# Fitting an antibody to a DUF192 domain-containing protein

How does an antibody grip a surface that is both greasy and positively charged? On this DUF192 domain-containing protein from Gammaproteobacteria bacterium, the site combines a small helical patch with loops bearing aromatic rings, lysine and arginine. A binder has to cover the nonpolar groups while leaving the polar ones with partners or access to water.

Target sequence: MTAVNYKKSMKITEINISGYIINAEVADSPASHLQGLMNRTKLPWSSGMLFVYPTPYRISLWMKNTPIPLSVAFINNNRQIIHITDMQPKTTTIHRSPTPAKYALEVNEGWYDKYHIKAGDTVRFIRKMQ

Starting antibody Fv, heavy and light variable domains: VH: EVQLQQPGPVLVKPGPSVKISCKASGFTLTYSFVHWVKQSHGKSLEWIGLVEFYDGDAYYNQQFKGKATLTVDTSSSTAYMDLNSLTSEDSAVYYCTRNYPFILLFDVWGTGTTVTVSS VL: QIVLTQSPALMAASPGEKVTITCSVSSSSDDYDNHWYQQKSETSPKPWIYGTSNLYSGVPVRFSGSGSGTSYSLTISSMEAEDAATYYCQQNSIKSSTFGGGTKLEIK

A model of the two together, with the target as the first chain:
Amino acid sequence: MTAVNYKKSMKITEINISGYIINAEVADSPASHLQGLMNRTKLPWSSGMLFVYPTPYRISLWMKNTPIPLSVAFINNNRQIIHITDMQPKTTTIHRSPTPAKYALEVNEGWYDKYHIKAGDTVRFIRKMQ
Amino acid sequence: EVQLQQPGPVLVKPGPSVKISCKASGFTLTYSFVHWVKQSHGKSLEWIGLVEFYDGDAYYNQQFKGKATLTVDTSSSTAYMDLNSLTSEDSAVYYCTRNYPFILLFDVWGTGTTVTVSS
Amino acid sequence: QIVLTQSPALMAASPGEKVTITCSVSSSSDDYDNHWYQQKSETSPKPWIYGTSNLYSGVPVRFSGSGSGTSYSLTISSMEAEDAATYYCQQNSIKSSTFGGGTKLEIK
């Protein structure tokens, strides 16, 4: 028997916001939280990254080494969007949840605006068939 | 056990520099920020700066720019602080610490290195 | 240049007394967390309260934290001898940090 270390392939979750779908890579470890979307030169329009934290907290994010423009939604433990902001590429400006959040969902800049998604909207995580 | 190991006390003369190590034991610093903190005798804590272990980028308290240089050696899981142009005002205990992920809490502290700059 | 002013700098309390230590921040910034550390003589600081009000693992429930904006506090509901220490507040962000001057708490 040979144990091959292929593990830690990035999980994907499907997220529904007001009927619009994002397929998000899941960042739920210290390593994936630091990495985020660093060094990504392209992100498909309907793709994103969902940051998942062990407990609600005022999350701080930056765009260090992140070359594409993003928008982030901070999402509380009840899966409601608290706040949405745009983040400029390759900056170390700190973008912060105004109140405790359990999740942050990064998408291409303009995605939330295009679909008129705003604070108060509910985020639904959809189980994906393998 | 999770520890940050620092050298014991050092006695140095004014003028030259000193390099203080901070080595992780029982965990890895790879995805951590390592911070350095000065505590002068009988005084409060002063934040010197941080270094990202991943890429070696450093950020400094303005008061310590030019005084301190923060570096990392990823192969040995060790962070370093160089203090240059030593004067008696640099006599203090120097701690390294790391921040806890996402909440940015300094959760693991080094044992501290006492630097004494003799006149 | 954020300045943290802790009050009082030095105090003593009898066993069973309520203790309140305050931390004033010179200007409000939404970029910072407020944390508290306990330091006993000749030891490294220990994390104590994080994110204003969350007790770190192993901290007795007689401790609590509160505050927002420019005013934060650490409270001990009933002083015990083991609580004698110096307490530091901190404002911390991804790229920078500032500590208060400390409050030395002694047992009477």
């Amino acid at each position: 028997m040979t144990a091959v270390n292929y593990k830690k392939s990035m999980k994907i979750t499907e997220i529904n916001i007001s009927g619009y779908i994002i397929n998000a890579e899941v960042a739920d470890s210290p390593a994936s939280h630091l990495q985020g979307l660093m060094n990504r030169t392209k992100l498909p329009w309907s793709s994103g990254m969902l940051f998942v934290y062990p407990t609600p907290y005022r999350i701080s994010l930056w765009m260090k080494n992140t070359p594409i423009p993003l928008s982030v939604a901070f999402i509380n433990n009840n899966r409601q969007i608290i706040h949405i902001t745009d983040m400029q590429p390759k900056t170390t400006t700190i973008h912060r949840s105004p109140t405790p959040a359990k999740y942050a969902l990064e998408v291409n800049e303009g995605w939330y605006d295009k679909y008129h998604i705003k604070a108060g909207d509910t985020v639904r995580f959809i189980r994906k068939m393998q | 056990e999770v520890q940050l190991q620092q050298p014991g006390p050092v006695l140095v003369k004014p003028g030259p520099s000193v390099k203080i190590s901070c080595k992780a034991s029982g965990f890895t610093l790879t995805y951590s920020f390592v911070h350095w903190v000065k505590q002068s005798h009988g005084k409060s804590l002063e934040w010197i700066g941080l270094v990202e272990f991943y890429d070696g980028d450093a950020y400094y308290n303005q008061q310590f720019k030019g005084k301190a240089t923060l570096t990392v050696d990823t192969s040995s899981s060790t962070a370093y602080m160089d203090l240059n142009s030593l004067t008696s005002e640099d006599s203090a205990v120097y701690y390294c610490t790391r921040n806890y992920p996402f909440i940015l809490l300094f959760d693991v502290w080094g044992t501290g290195t006492t630097v004494t700059v003799s006149s | 240049q954020i300045v943290l002013t802790q009050s009082p700098a030095l105090m003593a309390a009898s066993p069973g007394e309520k203790v309140t230590i305050t931390c004033s921040v010179s200007s409000s910034s939404d970029d910072y967390d407020n944390h508290w550390y306990q330091q006993k003589s000749e030891t490294s600081p220990k994390p104590w309260i994080y994110g204003t009000s969350n007790l770190y693992s192993g901290v007795p429930v007689r401790f609590s934290g509160s505050g927002s904006g420019t005013s934060y506090s650490l409270t001990i509901s009933s002083m015990e001898a083991e609580d004698a220490a110096t307490y530091y507040c901190q404002q911390n962000s991804i790229k920078s940090s500032t500590f208060g001057g400390g409050t030395k708490l002694e047992i009477k």

Numbering runs sequentially along each chain. Every structure here, and every verdict on whether binding rises, falls or holds, is computed rather than measured.

At the start, heavy CDR-H2 surrounds target Lys64 with acidic side chains, CDR-H3 lies against target Tyr57, and light CDR-L1 pairs aspartates with target Arg58 and Arg96. Each step is compared with the parent, the best design so far.

## CDR-H3 and its neighbors

Step 1. What happens with heavy Phe33Leu in CDR-H1 and heavy Pro101Leu in CDR-H3?

Prediction: The pair is predicted to strengthen binding and is carried forward. Heavy position 33 gives up its packing on target Leu34 and Trp62, while position 101 moves from target Pro30 to Leu34. Heavy Phe102 also reaches target Ile59. Leucine may suit the nonpolar helix face better than proline, but neither substitution is tested alone.

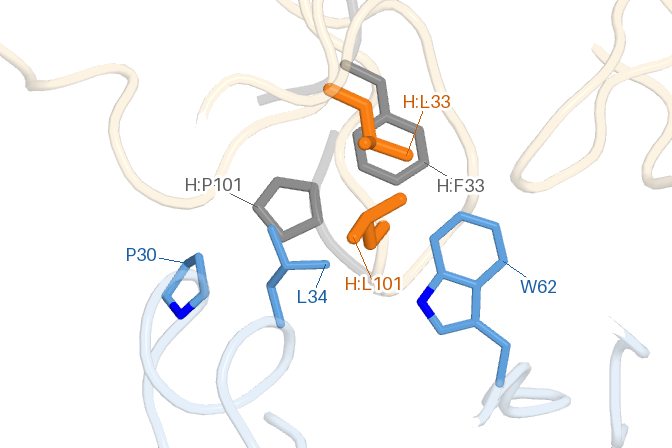
Heavy Phe33Leu and Pro101Leu near target Pro30, Leu34 and Trp62, with old side chains gray, new ones orange and target residues blue. Throughout, dashed lines are the polar contacts of just the one model drawn; the text follows the consensus of the predictions, so the two can differ.

Step 2. How do heavy Ile103Arg in CDR-H3 and light Asp31Leu in CDR-L1 fare?

Prediction: This design is predicted to bind more weakly, so the parent stays. Heavy Arg103 keeps isoleucine's packing and backbone hydrogen bond with target Tyr57, and light Leu31 touches target Ile94 as aspartate does. Heavy Phe102 loses target Thr55 and Ile59, which may account for the cost.

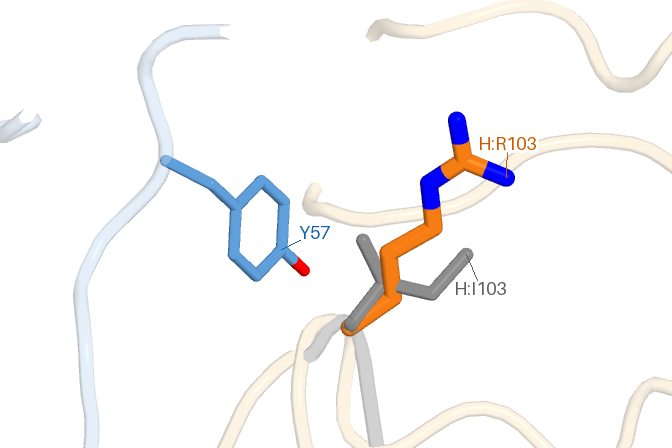
Heavy Ile103Arg beside target Tyr57.

## CDR-H2 and the lysine flank

Step 3. What does heavy Glu52Ile do in CDR-H2?

Prediction: It is computed to be favorable and joins the parent. Glutamate forms a salt bridge with target Lys64; isoleucine gives that up but packs on both Lys64 and target Trp62. Covering the indole ring and lysine's hydrocarbon stem appears to be worth more, perhaps because heavy Asp55 and Asp57 already balance the charge.

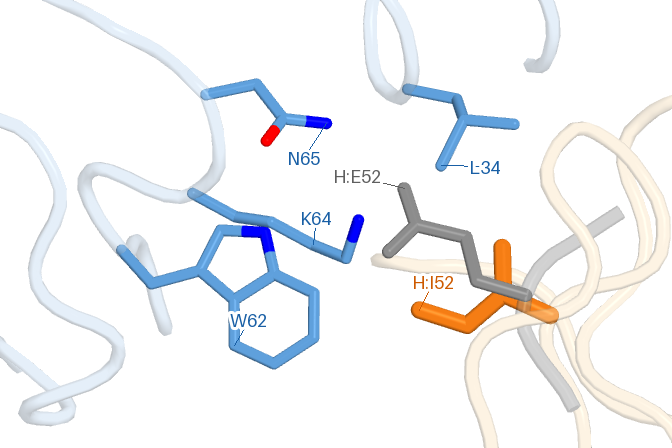
Heavy Glu52Ile among target Leu34, Trp62, Lys64 and Asn65.

Step 4. What follows from heavy Asp57Glu in CDR-H2 with light Asn54Gln in CDR-L2?

Prediction: The result is a large predicted loss, and both are dropped. Each side chain grows by a methylene. Heavy Glu57 keeps the salt bridge to target Lys64 but no longer packs against it, and light Gln54 loses asparagine's marginal touch on target Tyr57. Length may matter even when the functional group is unchanged.

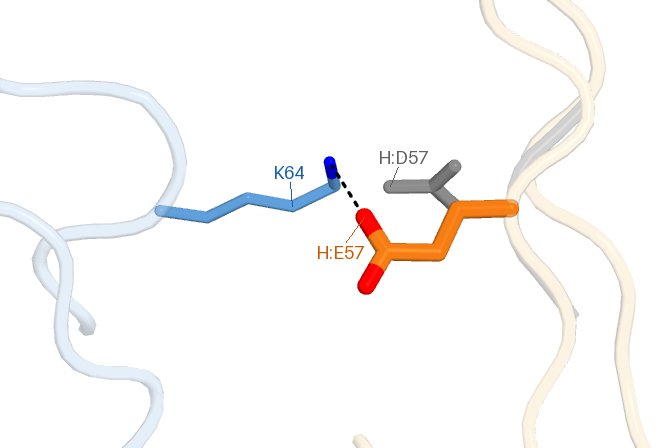
Heavy Asp57Glu beside target Lys64.

Step 5. And heavy Asp55Glu in CDR-H2 with light Asp30Ser in CDR-L1?

Prediction: By the model, this design is far less likely to bind, and the parent stands. Heavy Glu55 retains the bridge to target Lys64 and adds a hydrogen bond to target Asn65. Light Ser30 keeps the backbone bonds to target Arg58 and Arg96, but being neutral, it loses the Arg58 salt bridge. That is a plausible cause, though not an isolated one.

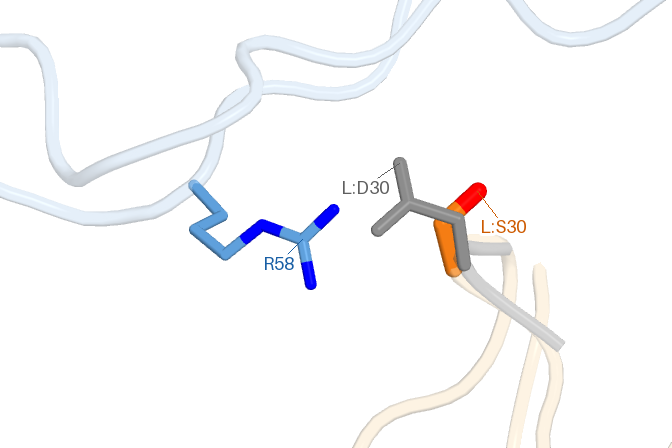
Light Asp30Ser beside target Arg58.

Step 6. What if heavy Tyr54Thr in CDR-H2 accompanies heavy Ile103Arg and light Asp31Leu?

Prediction: The trio is predicted to bind more tightly and becomes the parent. The smaller heavy Thr54 keeps target Leu34 and releases Met38. Heavy Arg103 holds target Tyr57 and now hydrogen-bonds to Thr55, while light Leu31 turns a glancing contact with target Ile94 into nonpolar packing. The latter two substitutions are unfavorable together in step 2, so either Thr54 outweighs them or their value depends on context, which now includes heavy Ile52.

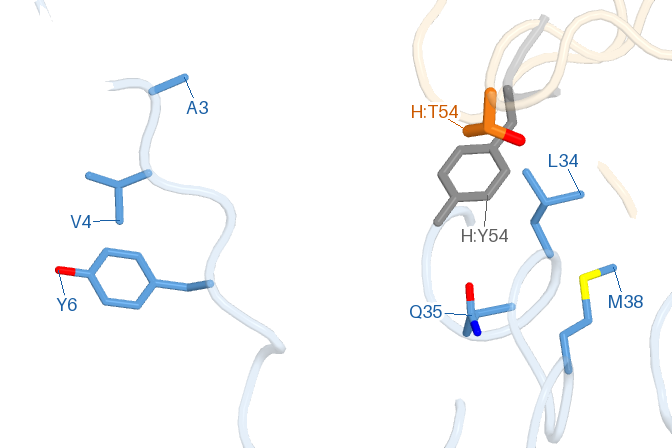
Heavy Tyr54Thr near target Leu34, Gln35 and Met38.

## The aromatic face of the target

Step 7. How does the design respond to heavy Tyr100Phe in CDR-H3 and light Tyr50Thr in the framework?

Prediction: Binding is predicted to weaken sharply, and neither is kept. Heavy position 100 still packs on target Pro30 without its hydroxyl, but light Thr50 no longer reaches target Tyr57. Heavy Phe102 also leaves target Tyr53, Pro54 and Tyr57 for Trp62. The light-chain ring may help hold this aromatic cluster together.

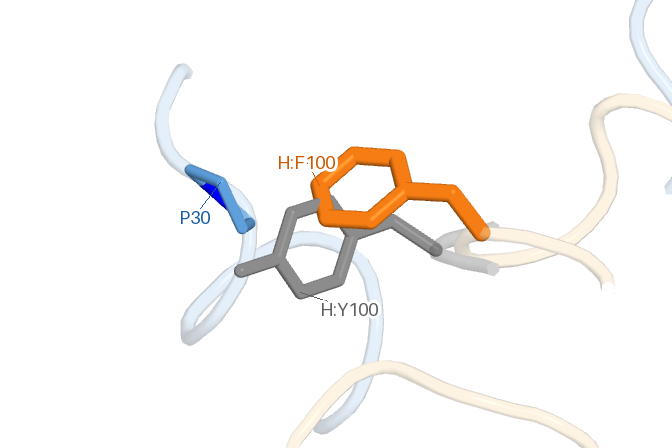
Heavy Tyr100Phe beside target Pro30.

Step 8. What comes of heavy Phe102Tyr in CDR-H3 with light Leu31Phe in CDR-L1?

Prediction: The combination is computed to be unfavorable and is set aside. Heavy Tyr102 keeps target Tyr53, Pro54 and Tyr57 but loses Ile59. It gains a hydrogen bond to target Thr55 as heavy Arg103 loses its own, so the polar contact may simply change hands. Light Phe31 packs on target Ile94 just as leucine does.

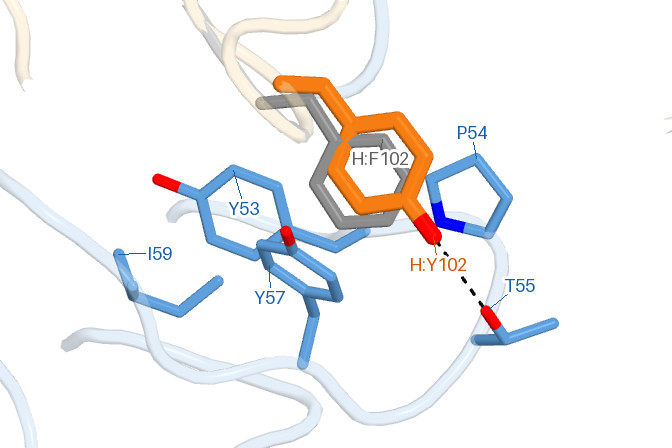
Heavy Phe102Tyr among target Tyr53, Pro54, Thr55, Tyr57 and Ile59.

Step 9. What does heavy Ile52Glu do in the current parent?

Prediction: This reversion is predicted to weaken binding greatly, so isoleucine stays. The salt bridge to target Lys64 returns, but both heavy position 52 and heavy Tyr59 lose target Trp62. Together with step 3, this isolates a preference for isoleucine over glutamate, probably because it covers the tryptophan.

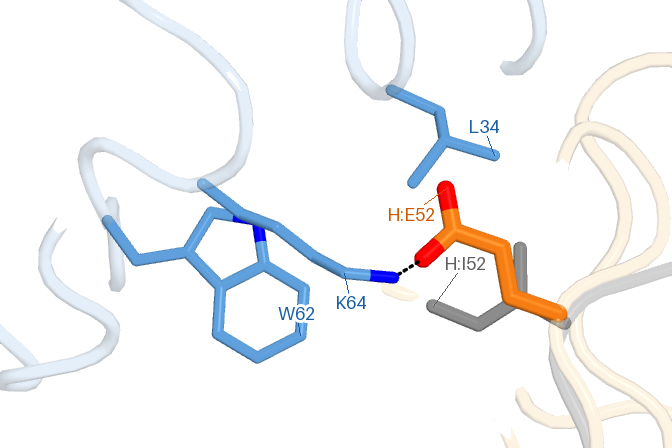
Heavy Ile52Glu near target Leu34, Trp62 and Lys64.

Step 10. What about heavy Ile52Leu together with light Asp33Gln in CDR-L1?

Prediction: A large predicted loss leaves the parent in place. Heavy Leu52 preserves the packing on target Trp62 and Lys64. Light Gln33 keeps its hold on target Tyr57 and adds a bond to the Arg58 backbone, but trades the Arg96 salt bridge for packing. The missing charge is a likely factor, although leucine's different branching could also matter.

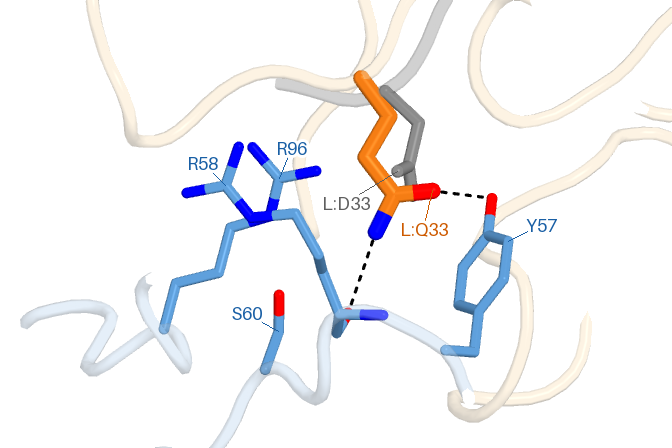
Light Asp33Gln among target Tyr57, Arg58, Ser60 and Arg96.

Step 11. How do heavy Phe102Val, heavy Arg103Lys and light Leu31Tyr work together?

Prediction: The model makes this variant much less likely to bind, and it is discarded. Heavy Val102 retains target Tyr53 but loses Pro54, Tyr57 and Ile59. Heavy Lys103 keeps target Tyr57 and misses Thr55. Light Tyr31 stays on target Ile94 and adds a backbone bond to Arg96, apparently too little to offset the reduced CDR-H3 contact.

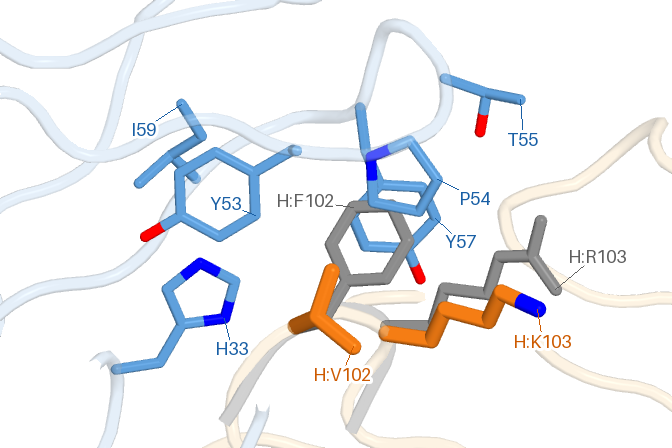
Heavy Phe102Val and Arg103Lys near target Tyr53, Pro54, Thr55, Tyr57 and Ile59.

## The light-chain loops and their heavy-chain partners

Step 12. What results from light Asp30Ser and Asp33Pro in CDR-L1 with light Ser93Arg in CDR-L3?

Prediction: The set is computed to be strongly unfavorable and is not kept. Its placement on the target is too uncertain to assign contacts. In the parent, the aspartates pair with target Arg58 and Arg96, and light Ser93 grazes target Ile94. Removing those acids while adding a positive charge plausibly clashes with this basic patch, and proline may also distort the loop.

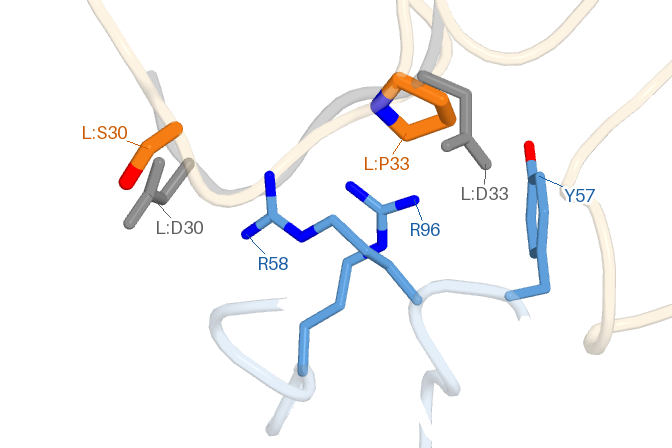
Light Asp30Ser and Asp33Pro near target Tyr57, Arg58 and Arg96.

Step 13. What does light Tyr32Ile do in CDR-L1?

Prediction: It is predicted to weaken binding, so tyrosine remains. Both residues hydrogen-bond to target Arg96 through their backbone, and the contacts do not explain the difference. The ring might support the loop's shape.

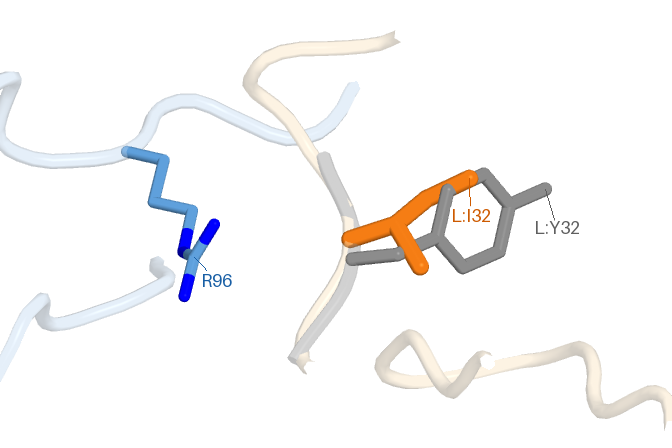
Light Tyr32Ile beside target Arg96.

Step 14. How does heavy Asp57Glu fare with light Tyr50Ile and light Ser93Phe?

Prediction: The design is predicted to bind far more weakly, and the parent is retained. No reliable arrangement of the complex emerges. The substitutions lengthen an acid at target Lys64, remove a ring from target Tyr57 and add bulk near target Ile94. The first two echo steps 4 and 7, but the cost cannot be divided among them.

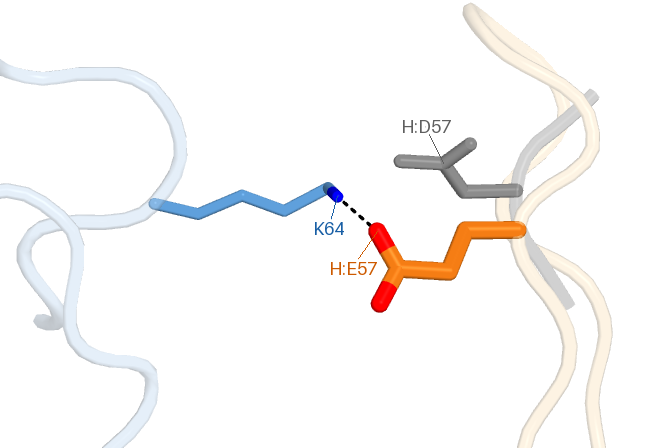
Heavy Asp57Glu near target Lys64.

Step 15. What is the effect of heavy Arg103Tyr in CDR-H3?

Prediction: This substitution alone brings a large predicted loss and is dropped. Tyrosine keeps the packing and backbone bond with target Tyr57 but loses the hydrogen bond to Thr55. Heavy Tyr100 also leaves target Pro30, and heavy Phe102 leaves Ile59. Arginine's long, flexible side chain may reach Thr55 while letting this parent's loop sit closely.

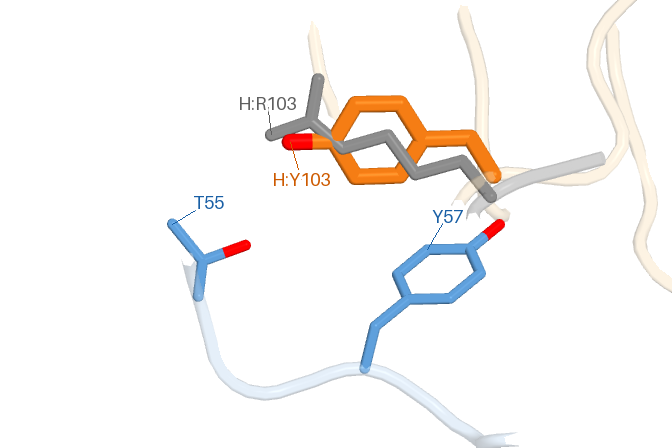
Heavy Arg103Tyr beside target Thr55 and Tyr57.

Step 16. What happens with light His35Asn in CDR-L1 and light Asn54Ile in CDR-L2?

Prediction: The pair is computed to be highly unfavorable, leaving the parent unchanged. Both original residues only brush target Tyr57; light Asn35 loses it, while light Ile54 packs against it. Meanwhile heavy Arg103 stops packing on Tyr57, and heavy Tyr100 and Phe102 lose target Pro30 and Ile59. The new contact may come at the expense of CDR-H3's fit.

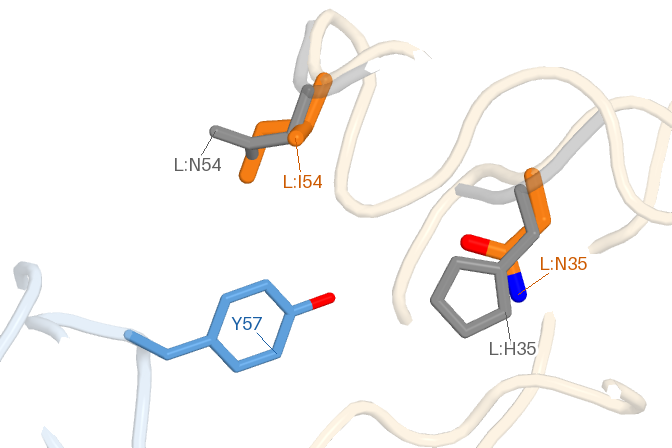
Light His35Asn and Asn54Ile around target Tyr57.

Step 17. What does heavy Ile52Glu do alongside light Asp30Ser?

Prediction: Binding is predicted to be much weaker, and neither is adopted. Heavy Glu52 bridges to target Lys64 but packs on neither it nor Trp62. Light Ser30 keeps its backbone bonds and loses the salt bridge to target Arg58. Ile52Glu is already costly alone in step 9, so the serine's share is unclear.

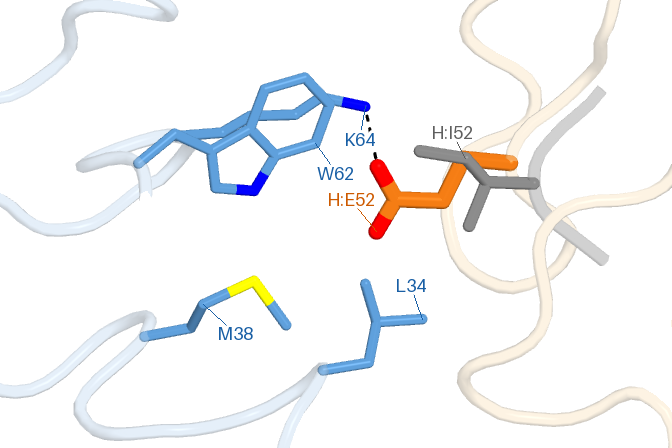
Heavy Ile52Glu near target Leu34, Met38, Trp62 and Lys64.

## The whole interface

The best design comes from step 6. It carries heavy Phe33Leu, Glu52Ile, Tyr54Thr, Pro101Leu and Ile103Arg, plus light Asp31Leu. It is predicted to bind far more tightly than the start, with a confidently modelled interface.

Final sequence: VH: EVQLQQPGPVLVKPGPSVKISCKASGFTLTYSLVHWVKQSHGKSLEWIGLVIFTDGDAYYNQQFKGKATLTVDTSSSTAYMDLNSLTSEDSAVYYCTRNYLFRLLFDVWGTGTTVTVSS VL: QIVLTQSPALMAASPGEKVTITCSVSSSSDLYDNHWYQQKSETSPKPWIYGTSNLYSGVPVRFSGSGSGTSYSLTISSMEAEDAATYYCQQNSIKSSTFGGGTKLEIK

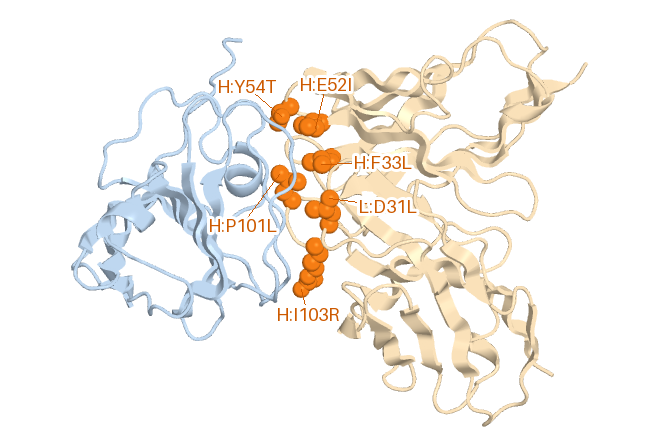
The final complex, with the target pale blue, the binder pale orange and side chains that differ from the start as orange spheres.

What does this target want from a binder? The clearest evidence comes from single substitutions: the predictions favor isoleucine over glutamate at heavy 52, against target Trp62 and Lys64; arginine over tyrosine at heavy 103, beside target Thr55 and Tyr57; and tyrosine over isoleucine at light 32.

Combined substitutions suggest the rest. The predictions favor short acids facing the target's positive charges, with heavy Asp55 and Asp57 at Lys64, light Asp30 at Arg58 and light Asp33 at Arg96. They favor rings at heavy Phe102 and light Tyr50 around target Tyr57. In the best design, heavy Leu101 and Thr54 cover target Leu34, and light Leu31 covers target Ile94.

The predictions argue against lengthening or neutralizing those acids, shrinking those rings, or accepting a new hydrogen bond or salt bridge at the price of nonpolar packing.